The target is a YD repeat-containing protein from Mucilaginibacter gracilis.

Target sequence: MALALTIGVAGAFATKAASHKSTAGVNYYWYDPSTGALLDPASSPTPPNGCPDEGTIECARGFVNQTDNPQGDTPDRIVNKLN

Starting minibinder: SKEKEEIEFLVKKILYLLRDKELREKFLNFISKVLNSESDEEFGRLLYKFKNILKKYFAKNFPEDMKIFSKYFKTPEGMVKVFIKLIAEFEKLA

Folding the sequences together gives this model.
Amino acid sequence: MALALTIGVAGAFATKAASHKSTAGVNYYWYDPSTGALLDPASSPTPPNGCPDEGTIECARGFVNQTDNPQGDTPDRIVNKLN
Amino acid sequence: SKEKEEIEFLVKKILYLLRDKELREKFLNFISKVLNSESDEEFGRLLYKFKNILKKYFAKNFPEDMKIFSKYFKTPEGMVKVFIKLIAEFEKLA
């Protein structure tokens, strides 16, 4: 295809993103960063209530796999809250 | 449009941040991993992982703009819109 010969990295990224229209299937176990508590026994793609992912205050830590050390391990996802 | 203007605003600021070698290397690694990804789960995970890195730099340098940053970086759809424009502009500078 003539367009494929002229696609740059931005175009390749856009094509890849289009093939993955739904990312709702990425589930995380969400933990409270201050206490280390698991906030819900079931994993979810949706952050906990009260964690709008705004501001700079860490609200929840997401791990694809449950962890015994959620405060020390590197999270797969972080969502913030406002002050 | 307002969305186009806000995305261009964010892209300009993120391009400034990419002058930092460490962030730029992580950005390029993120792009490579996305282009090689084979599943929706891996794609989503890569987006959020790079978002965490970028958010630290953006919040440190442009705390006053975190409301706009957060608006687009809440969802994979929003992040993709910003990253497509960001990569396109980055390629022009290379």

All structures here were computed rather than measured, so read every effect on binding as a prediction.

## Trial 1: positions 40 and 48

The binder with D40L+Y48D was predicted to bind less avidly than the baseline, the best design so far, which here was the starting sequence. In the binder's third helix, D40 had hydrogen-bonded to target H20, while Y48 had lain against target R77 and hydrogen-bonded to it. Leucine has no polar side-chain group, and aspartate lacks tyrosine's reach and broad ring. Either loss could have mattered, but the variant could not be placed reliably on the target.

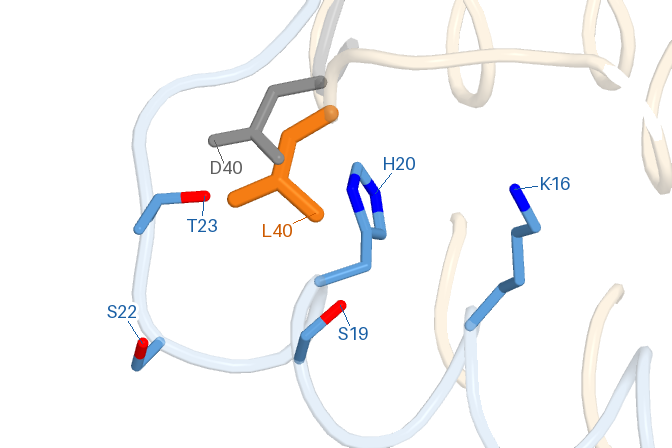
D40L near target K16, H20 and T23, with the old side chain in gray, the new one in orange and target residues in blue. Throughout, dashed lines are the polar contacts of just the one model drawn; only those that persist from model to model count as bonds in the text.

## Trial 2: positions 87 and 91

There was reason to expect that I87L+E91F made binding neither stronger nor weaker. In the binder's fifth helix, I87 had nestled against target V9, A10 and F13, and E91 had hydrogen-bonded to the backbone of V9 and A10. Both replacements could suit this nonpolar stretch, although the variant's position was too uncertain to show their contacts. The baseline stayed.

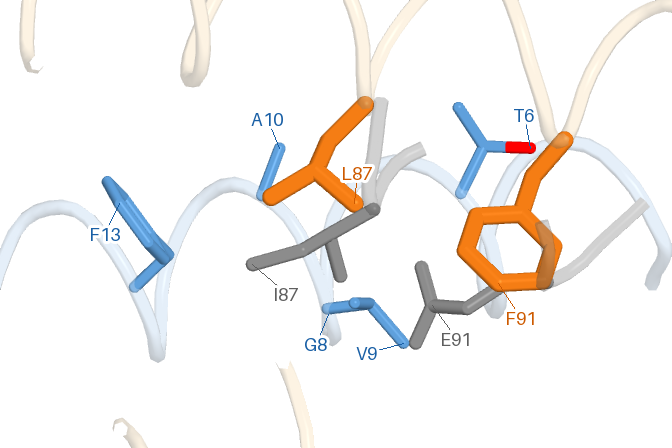
I87L+E91F beside target V9, A10 and F13.

## Trial 3: position 88

Grafting A88S onto the baseline left its predicted grip on the target essentially unchanged. Binder A88 only grazed target A10, and serine did the same. At this edge of the interface, the added hydroxyl apparently had little to offer or disturb, and it was not kept.

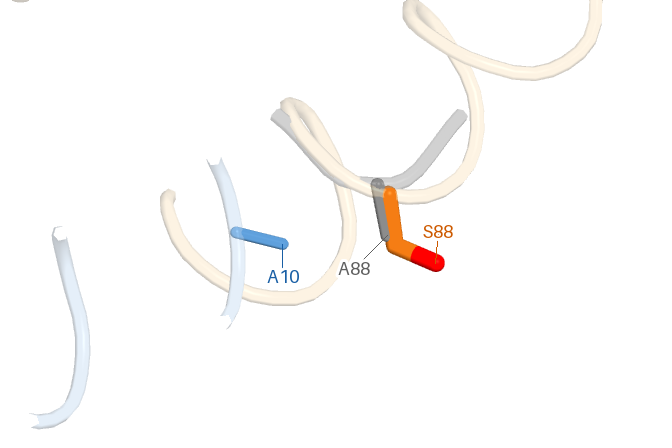
A88S next to target A10.

## Trial 4: positions 80 and 91

Predicted binding by the V80Y+E91L variant trailed that of the baseline. Binder V80 had rested against target A17, a close fit between small side chains that a tyrosine ring might crowd. E91L also removed hydrogen bonds to the target backbone, but trial 2 had tolerated a nonpolar residue there. That made V80Y the likelier cause, though it was not tested alone and the modelled complex was unreliable.

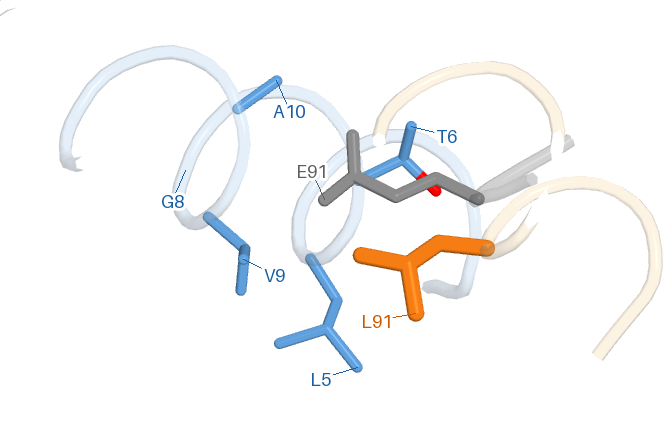
E91L near target G8, V9 and A10.

## Trial 5: position 87

In the I87W variant, computed recognition of the target was poorer than in the baseline. Binder I87 had fitted among V9, A10 and F13 on the target helix. No dependable arrangement emerged for tryptophan. Since the variant carrying leucine had held level, a reasonable inference was that this site accepted a medium hydrophobic side chain but lacked room for a double ring.

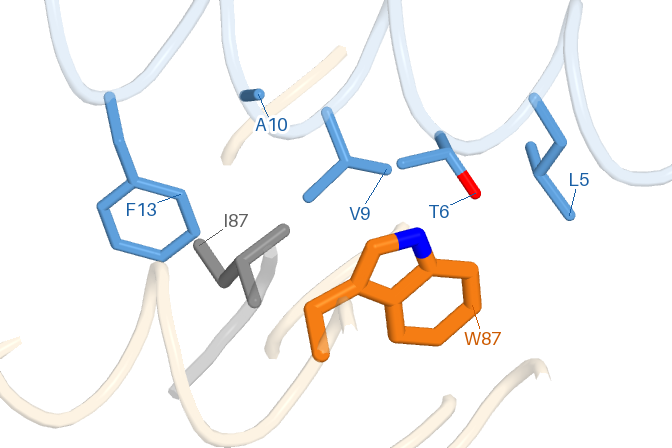
I87W beside target V9, A10 and F13.

## Trial 6: positions 83 and 91

The binder with F83N+E91Q was expected to bind about as avidly as the baseline, and was set aside. Binder N83 still touched target F13, as the phenylalanine had. Q91 kept the hydrogen bond to the backbone of target V9, lost the one to A10 and lay against G8 and V9. Binder F43 also gained contact with target K16. Neither a ring at 83 nor a charge at 91 appeared essential.

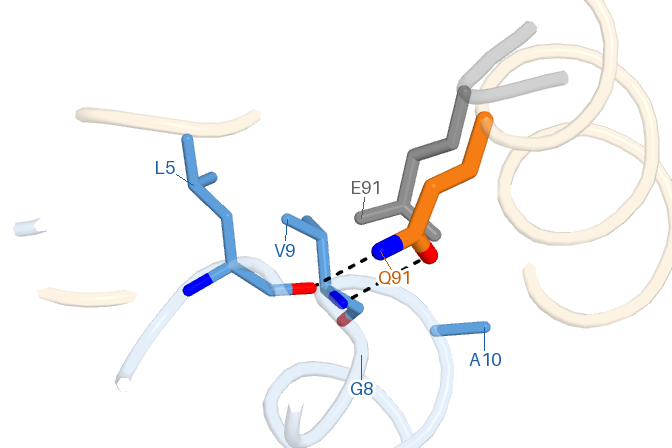
E91Q alongside target G8, V9 and A10.

## Trial 7: positions 40 and 43

There was reason to expect that D40E+F43K made binding weaker. Binder F43 had covered target A17, H20 and T23, next to the hydrogen bonding between binder D40 and H20. Lysine replaced a flat, nonpolar surface with a flexible, charged chain, while glutamate lengthened the acid's reach. Either might have upset the fit around H20, but the variant's binding geometry remained unresolved.

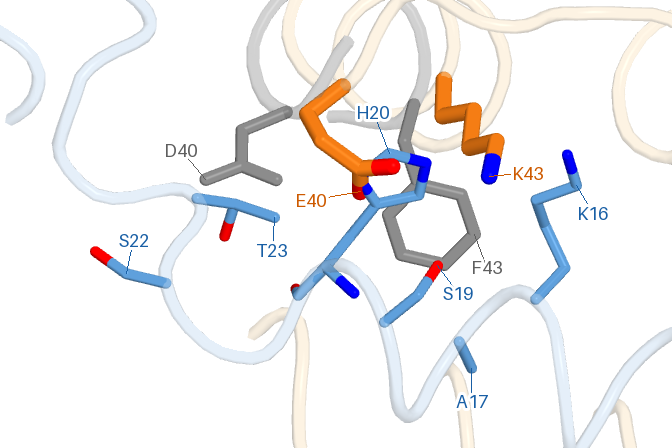
D40E+F43K near target A17, H20 and T23, with the variant laid onto the earlier design's pose.

## Trial 8: positions 43 and 91

Grafting F43S+E91K onto the baseline loosened its predicted grip and left its placement in doubt. Serine was too small to span target A17, H20 and T23 as binder F43 had, and E91K reversed the charge facing the backbone of target V9 and A10. Both variants lacking a ring at 43 had now fared worse, which suggested that the ring mattered, although each carried a second change.

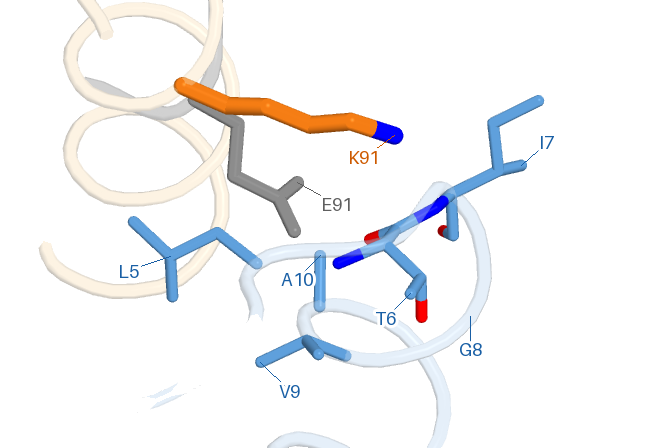
E91K near target G8, V9 and A10.

## Trial 9: position 30

Predicted binding by the F30A variant resembled that of the baseline. F30, in the binder's second helix, had leaned on target F13, whereas alanine made no lasting contact. Meanwhile, binder L35 picked up contact with target F13, binder F43 with target K16, and binder R45 with target V64. These adjustments may have offset the missing ring. The baseline retained F30.

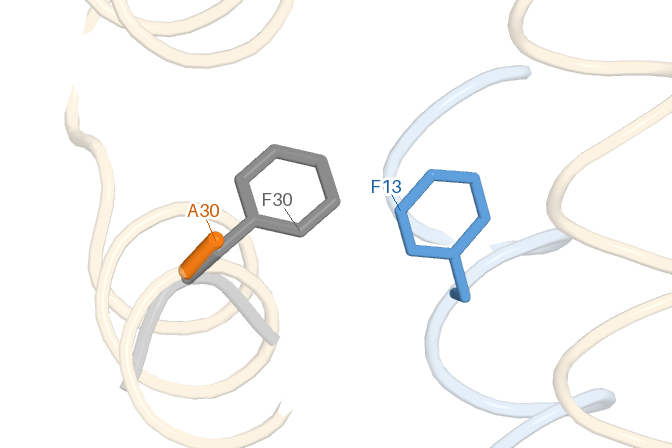
F30A facing target F13.

## Trial 10: position 91

In the E91F variant, computed recognition of the target was roughly equal to that of the baseline. Phenylalanine still lay against target V9 but could not make glutamate's hydrogen bonds to the backbone of V9 and A10. Tested alone, this change suggested that those bonds were dispensable, or that nonpolar contact made up for them. E91 remained.

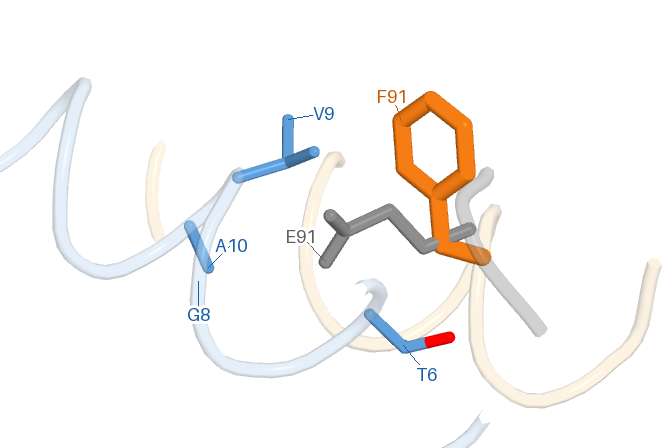
E91F beside target G8, V9 and A10.

## Trial 11: positions 76 and 87

The binder with P76R+I87Q was predicted to bind less avidly than the baseline. Binder P76 had touched target T23, and arginine exchanged its compact, rigid ring for a long, charged chain. Glutamine brought a polar amide to the site where binder I87 had met target V9, A10 and F13. Both were plausible liabilities, and without a trustworthy model of the complex neither could be singled out.

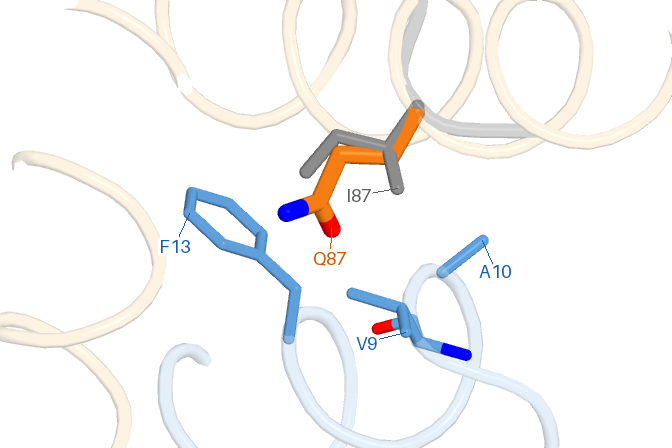
I87Q near target V9, A10 and F13, with the variant laid onto the earlier design's pose.

## Trial 12: position 34

There was reason to expect that V34A left binding neither stronger nor weaker. Binder V34 had been part of the nonpolar cluster around target F13. As at positions 30 and 83, shrinking one member seemed tolerable, although here the variant's placement was uncertain and alanine's contacts could not be read. It was not adopted.

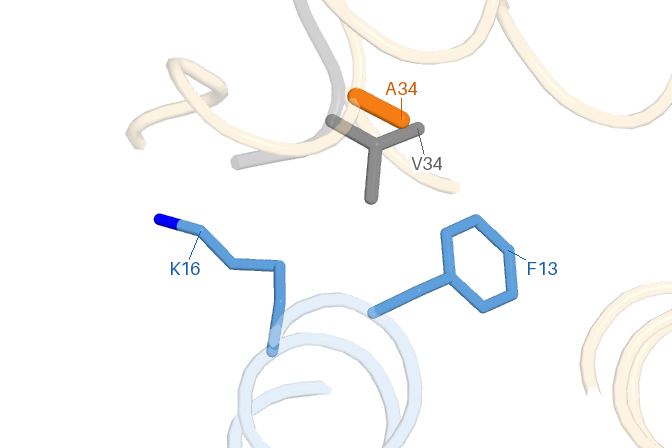
V34A near target F13 and K16.

## Trial 13: positions 43 and 49

Grafting F43Y+K49R onto the baseline improved its predicted grip. Binder Y43 preserved the ring's contacts with target A17, H20 and T23. Binder K49 had only brushed D76 on a target strand, but arginine, with its longer reach and broad charged tip, formed a salt bridge to it. Binder R45 also bridged to D76 and, along with binder E41, gained contact with target V64.

Binder D40 lost some contact with target H20, as did binder I84 with target F13. The new charge pairing was a plausible source of the gain, though the two changes were not separated. Both went into the new baseline.

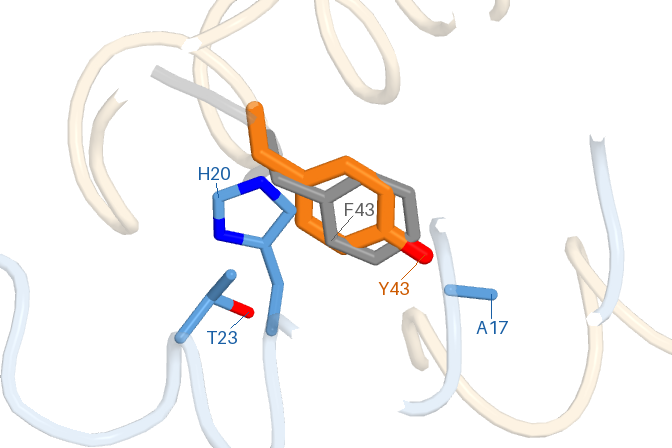
F43Y against target A17, H20 and T23.

## Trial 14: position 74

Predicted binding by the K74H variant fell short of the baseline's. K74, in the binder's fourth helix, had lain along E54 in a target loop and formed a salt bridge with it. Histidine, shorter and mostly uncharged, only skimmed target D53 and R77, and binder R45 lost contact with target V64. The acidic loop appeared to favor a long, positive side chain.

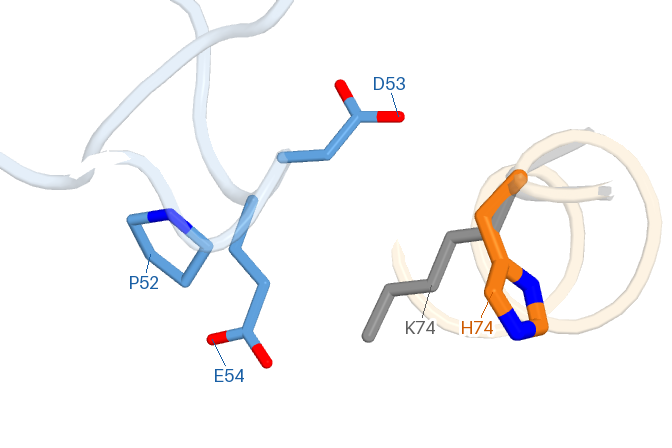
K74H near target P52, D53 and E54.

## Trial 15: positions 49 and 74

In the R49V+K74Y variant, computed recognition of the target was poorer than in the baseline. Binder V49 lost the salt bridge to target D76. Binder Y74 lost the one to target E54 and made only glancing contact with P47 and R77. Gains elsewhere, including a bridge from binder K55 to target D53, evidently did not compensate. Removing two positive charges that faced target acids probably explained the decline.

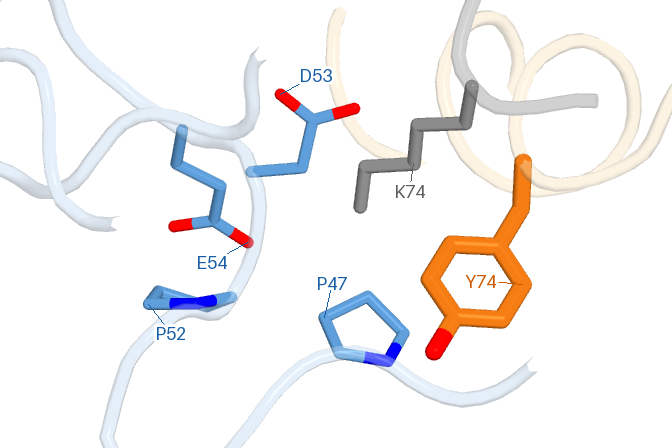
K74Y near target P47, D53 and E54.

## Trial 16: position 55

The binder with K55R was expected to bind more avidly than the baseline. In the binder's third helix, K55 had scarcely reached target I78 and N80. Arginine formed a salt bridge with target D53, hydrogen-bonded to the backbone of I78 and rested against that residue. Its guanidinium group can donate hydrogen bonds in several directions, which likely let it engage the loop and strand together. K55R joined the baseline.

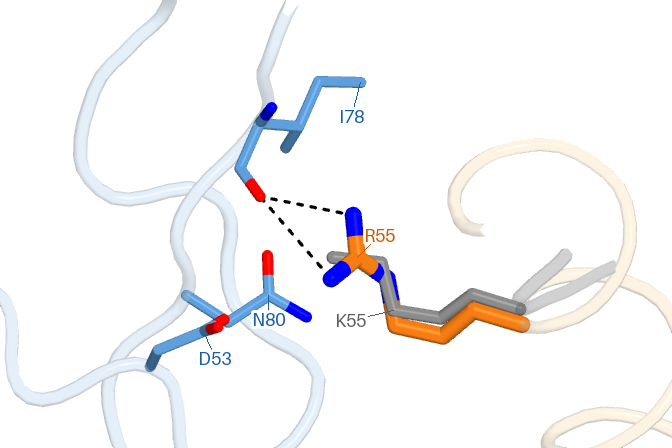
K55R among target D53, I78 and N80.

## Trial 17: positions 9 and 12

There was reason to expect that F9L+K12E made binding neither stronger nor weaker. Both positions lay in the binder's first helix and had no sustained contact with the target before or after. Even a charge reversal apparently mattered little this far from the interface, and neither change was kept.

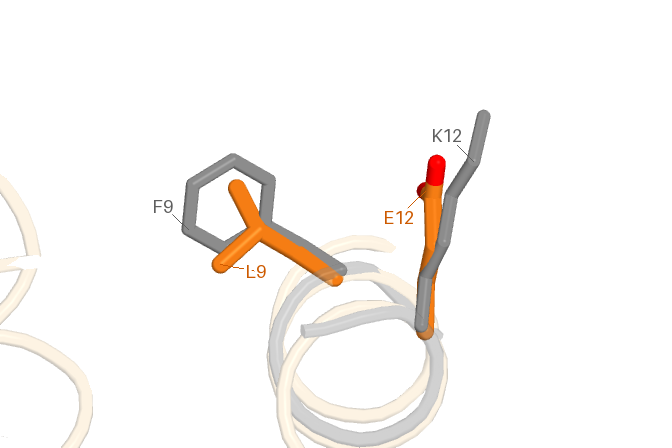
F9L+K12E, with no target residue close enough to be drawn.

## Trial 18: position 49

Grafting R49K onto the baseline loosened its predicted grip. Binder R49 had pressed against target D76 and formed a salt bridge, whereas lysine made only marginal contact. A regained hydrogen bond from binder Y48 to target R77 did not make up the difference. This reversal isolated the value of arginine and suggested that positive charge alone was insufficient without its reach and shape.

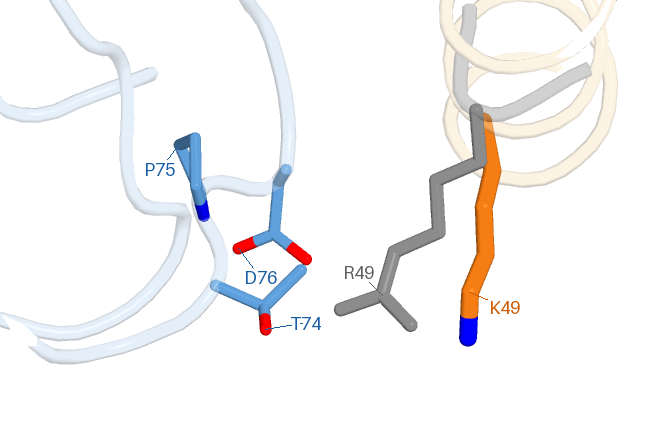
R49K near target T74, P75 and D76.

## Trial 19: positions 46 and 52

Predicted binding by the L46T+N52D variant far surpassed that of the baseline. Both changes lay in the binder's third helix. Position 46 had no persistent target contact before or after, and D52 rested against target I78 just as asparagine had. Binder R49 gained contact with target T74 and a hydrogen bond to the backbone of P75, while binder P76 touched target T23 again.

There were also losses, including the hydrogen bond from binder R55 to target I78 and the contact between binder L35 and target F13. The contacts did not readily explain so large a gain. D52 might have steadied the neighboring binder arginines, or T46 might have shifted the helix, but neither was tested alone. Both were carried forward.

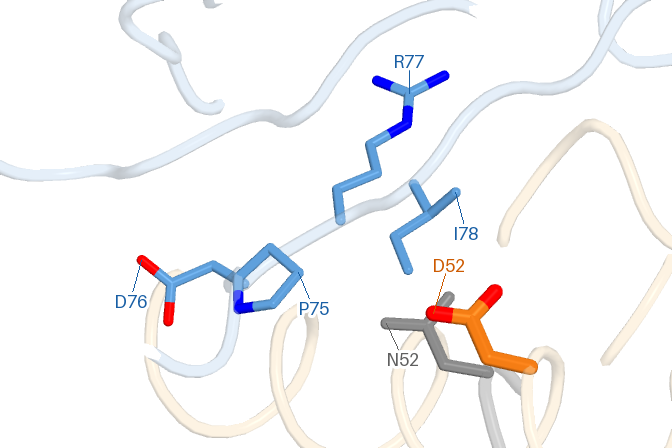
N52D beside target D76, R77 and I78.

## The resulting design

The best design carried F43Y+L46T+K49R+N52D+K55R, all in the third helix. It was predicted to bind far better than the starting design, and its interface was modelled with confidence.

Final sequence: SKEKEEIEFLVKKILYLLRDKELREKFLNFISKVLNSESDEEYGRTLYRFKDILRKYFAKNFPEDMKIFSKYFKTPEGMVKVFIKLIAEFEKLA

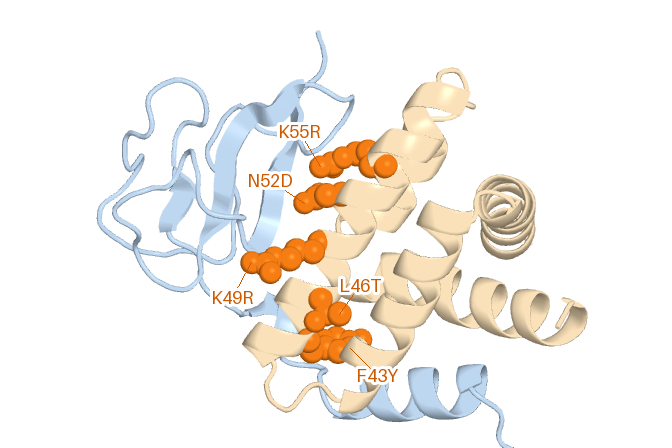
The whole final complex, with the target in pale blue, the binder in pale orange and the side chains that differ from the start as orange spheres.

## What this target wants from a binder

The predictions favored long, positive side chains facing the target's acids: binder R49, supported by R45, at target D76; R55, alongside K51, at D53; and K74 at E54. Arginine outperformed lysine at both 49 and 55. Variants with histidine or tyrosine at 74 fared worse. T46 and D52 were favored as a pair, for reasons that remained unclear.

Along the target helix, the predictions favored nonpolar side chains of fitting size, with a medium aliphatic residue at binder 87 against target V9, A10 and F13, and a small one at 80 against A17. Tryptophan at 87 is best avoided. Binder 43 appeared to need an aromatic ring across target A17, H20 and T23. Keeping binder D40 at target H20, Y48 at R77 and P76 at T23 is the cautious choice, though the evidence for these, as for V80 and the ring at 43, came only from paired changes.

Binder positions 30, 34 and 83 around target F13 each tolerated a smaller residue in separate trials, and the changes tried at 88, 91 and in the first helix brought no predicted gain. The most promising ground was the binder's third helix, where it faced the target's acidic loop and strand.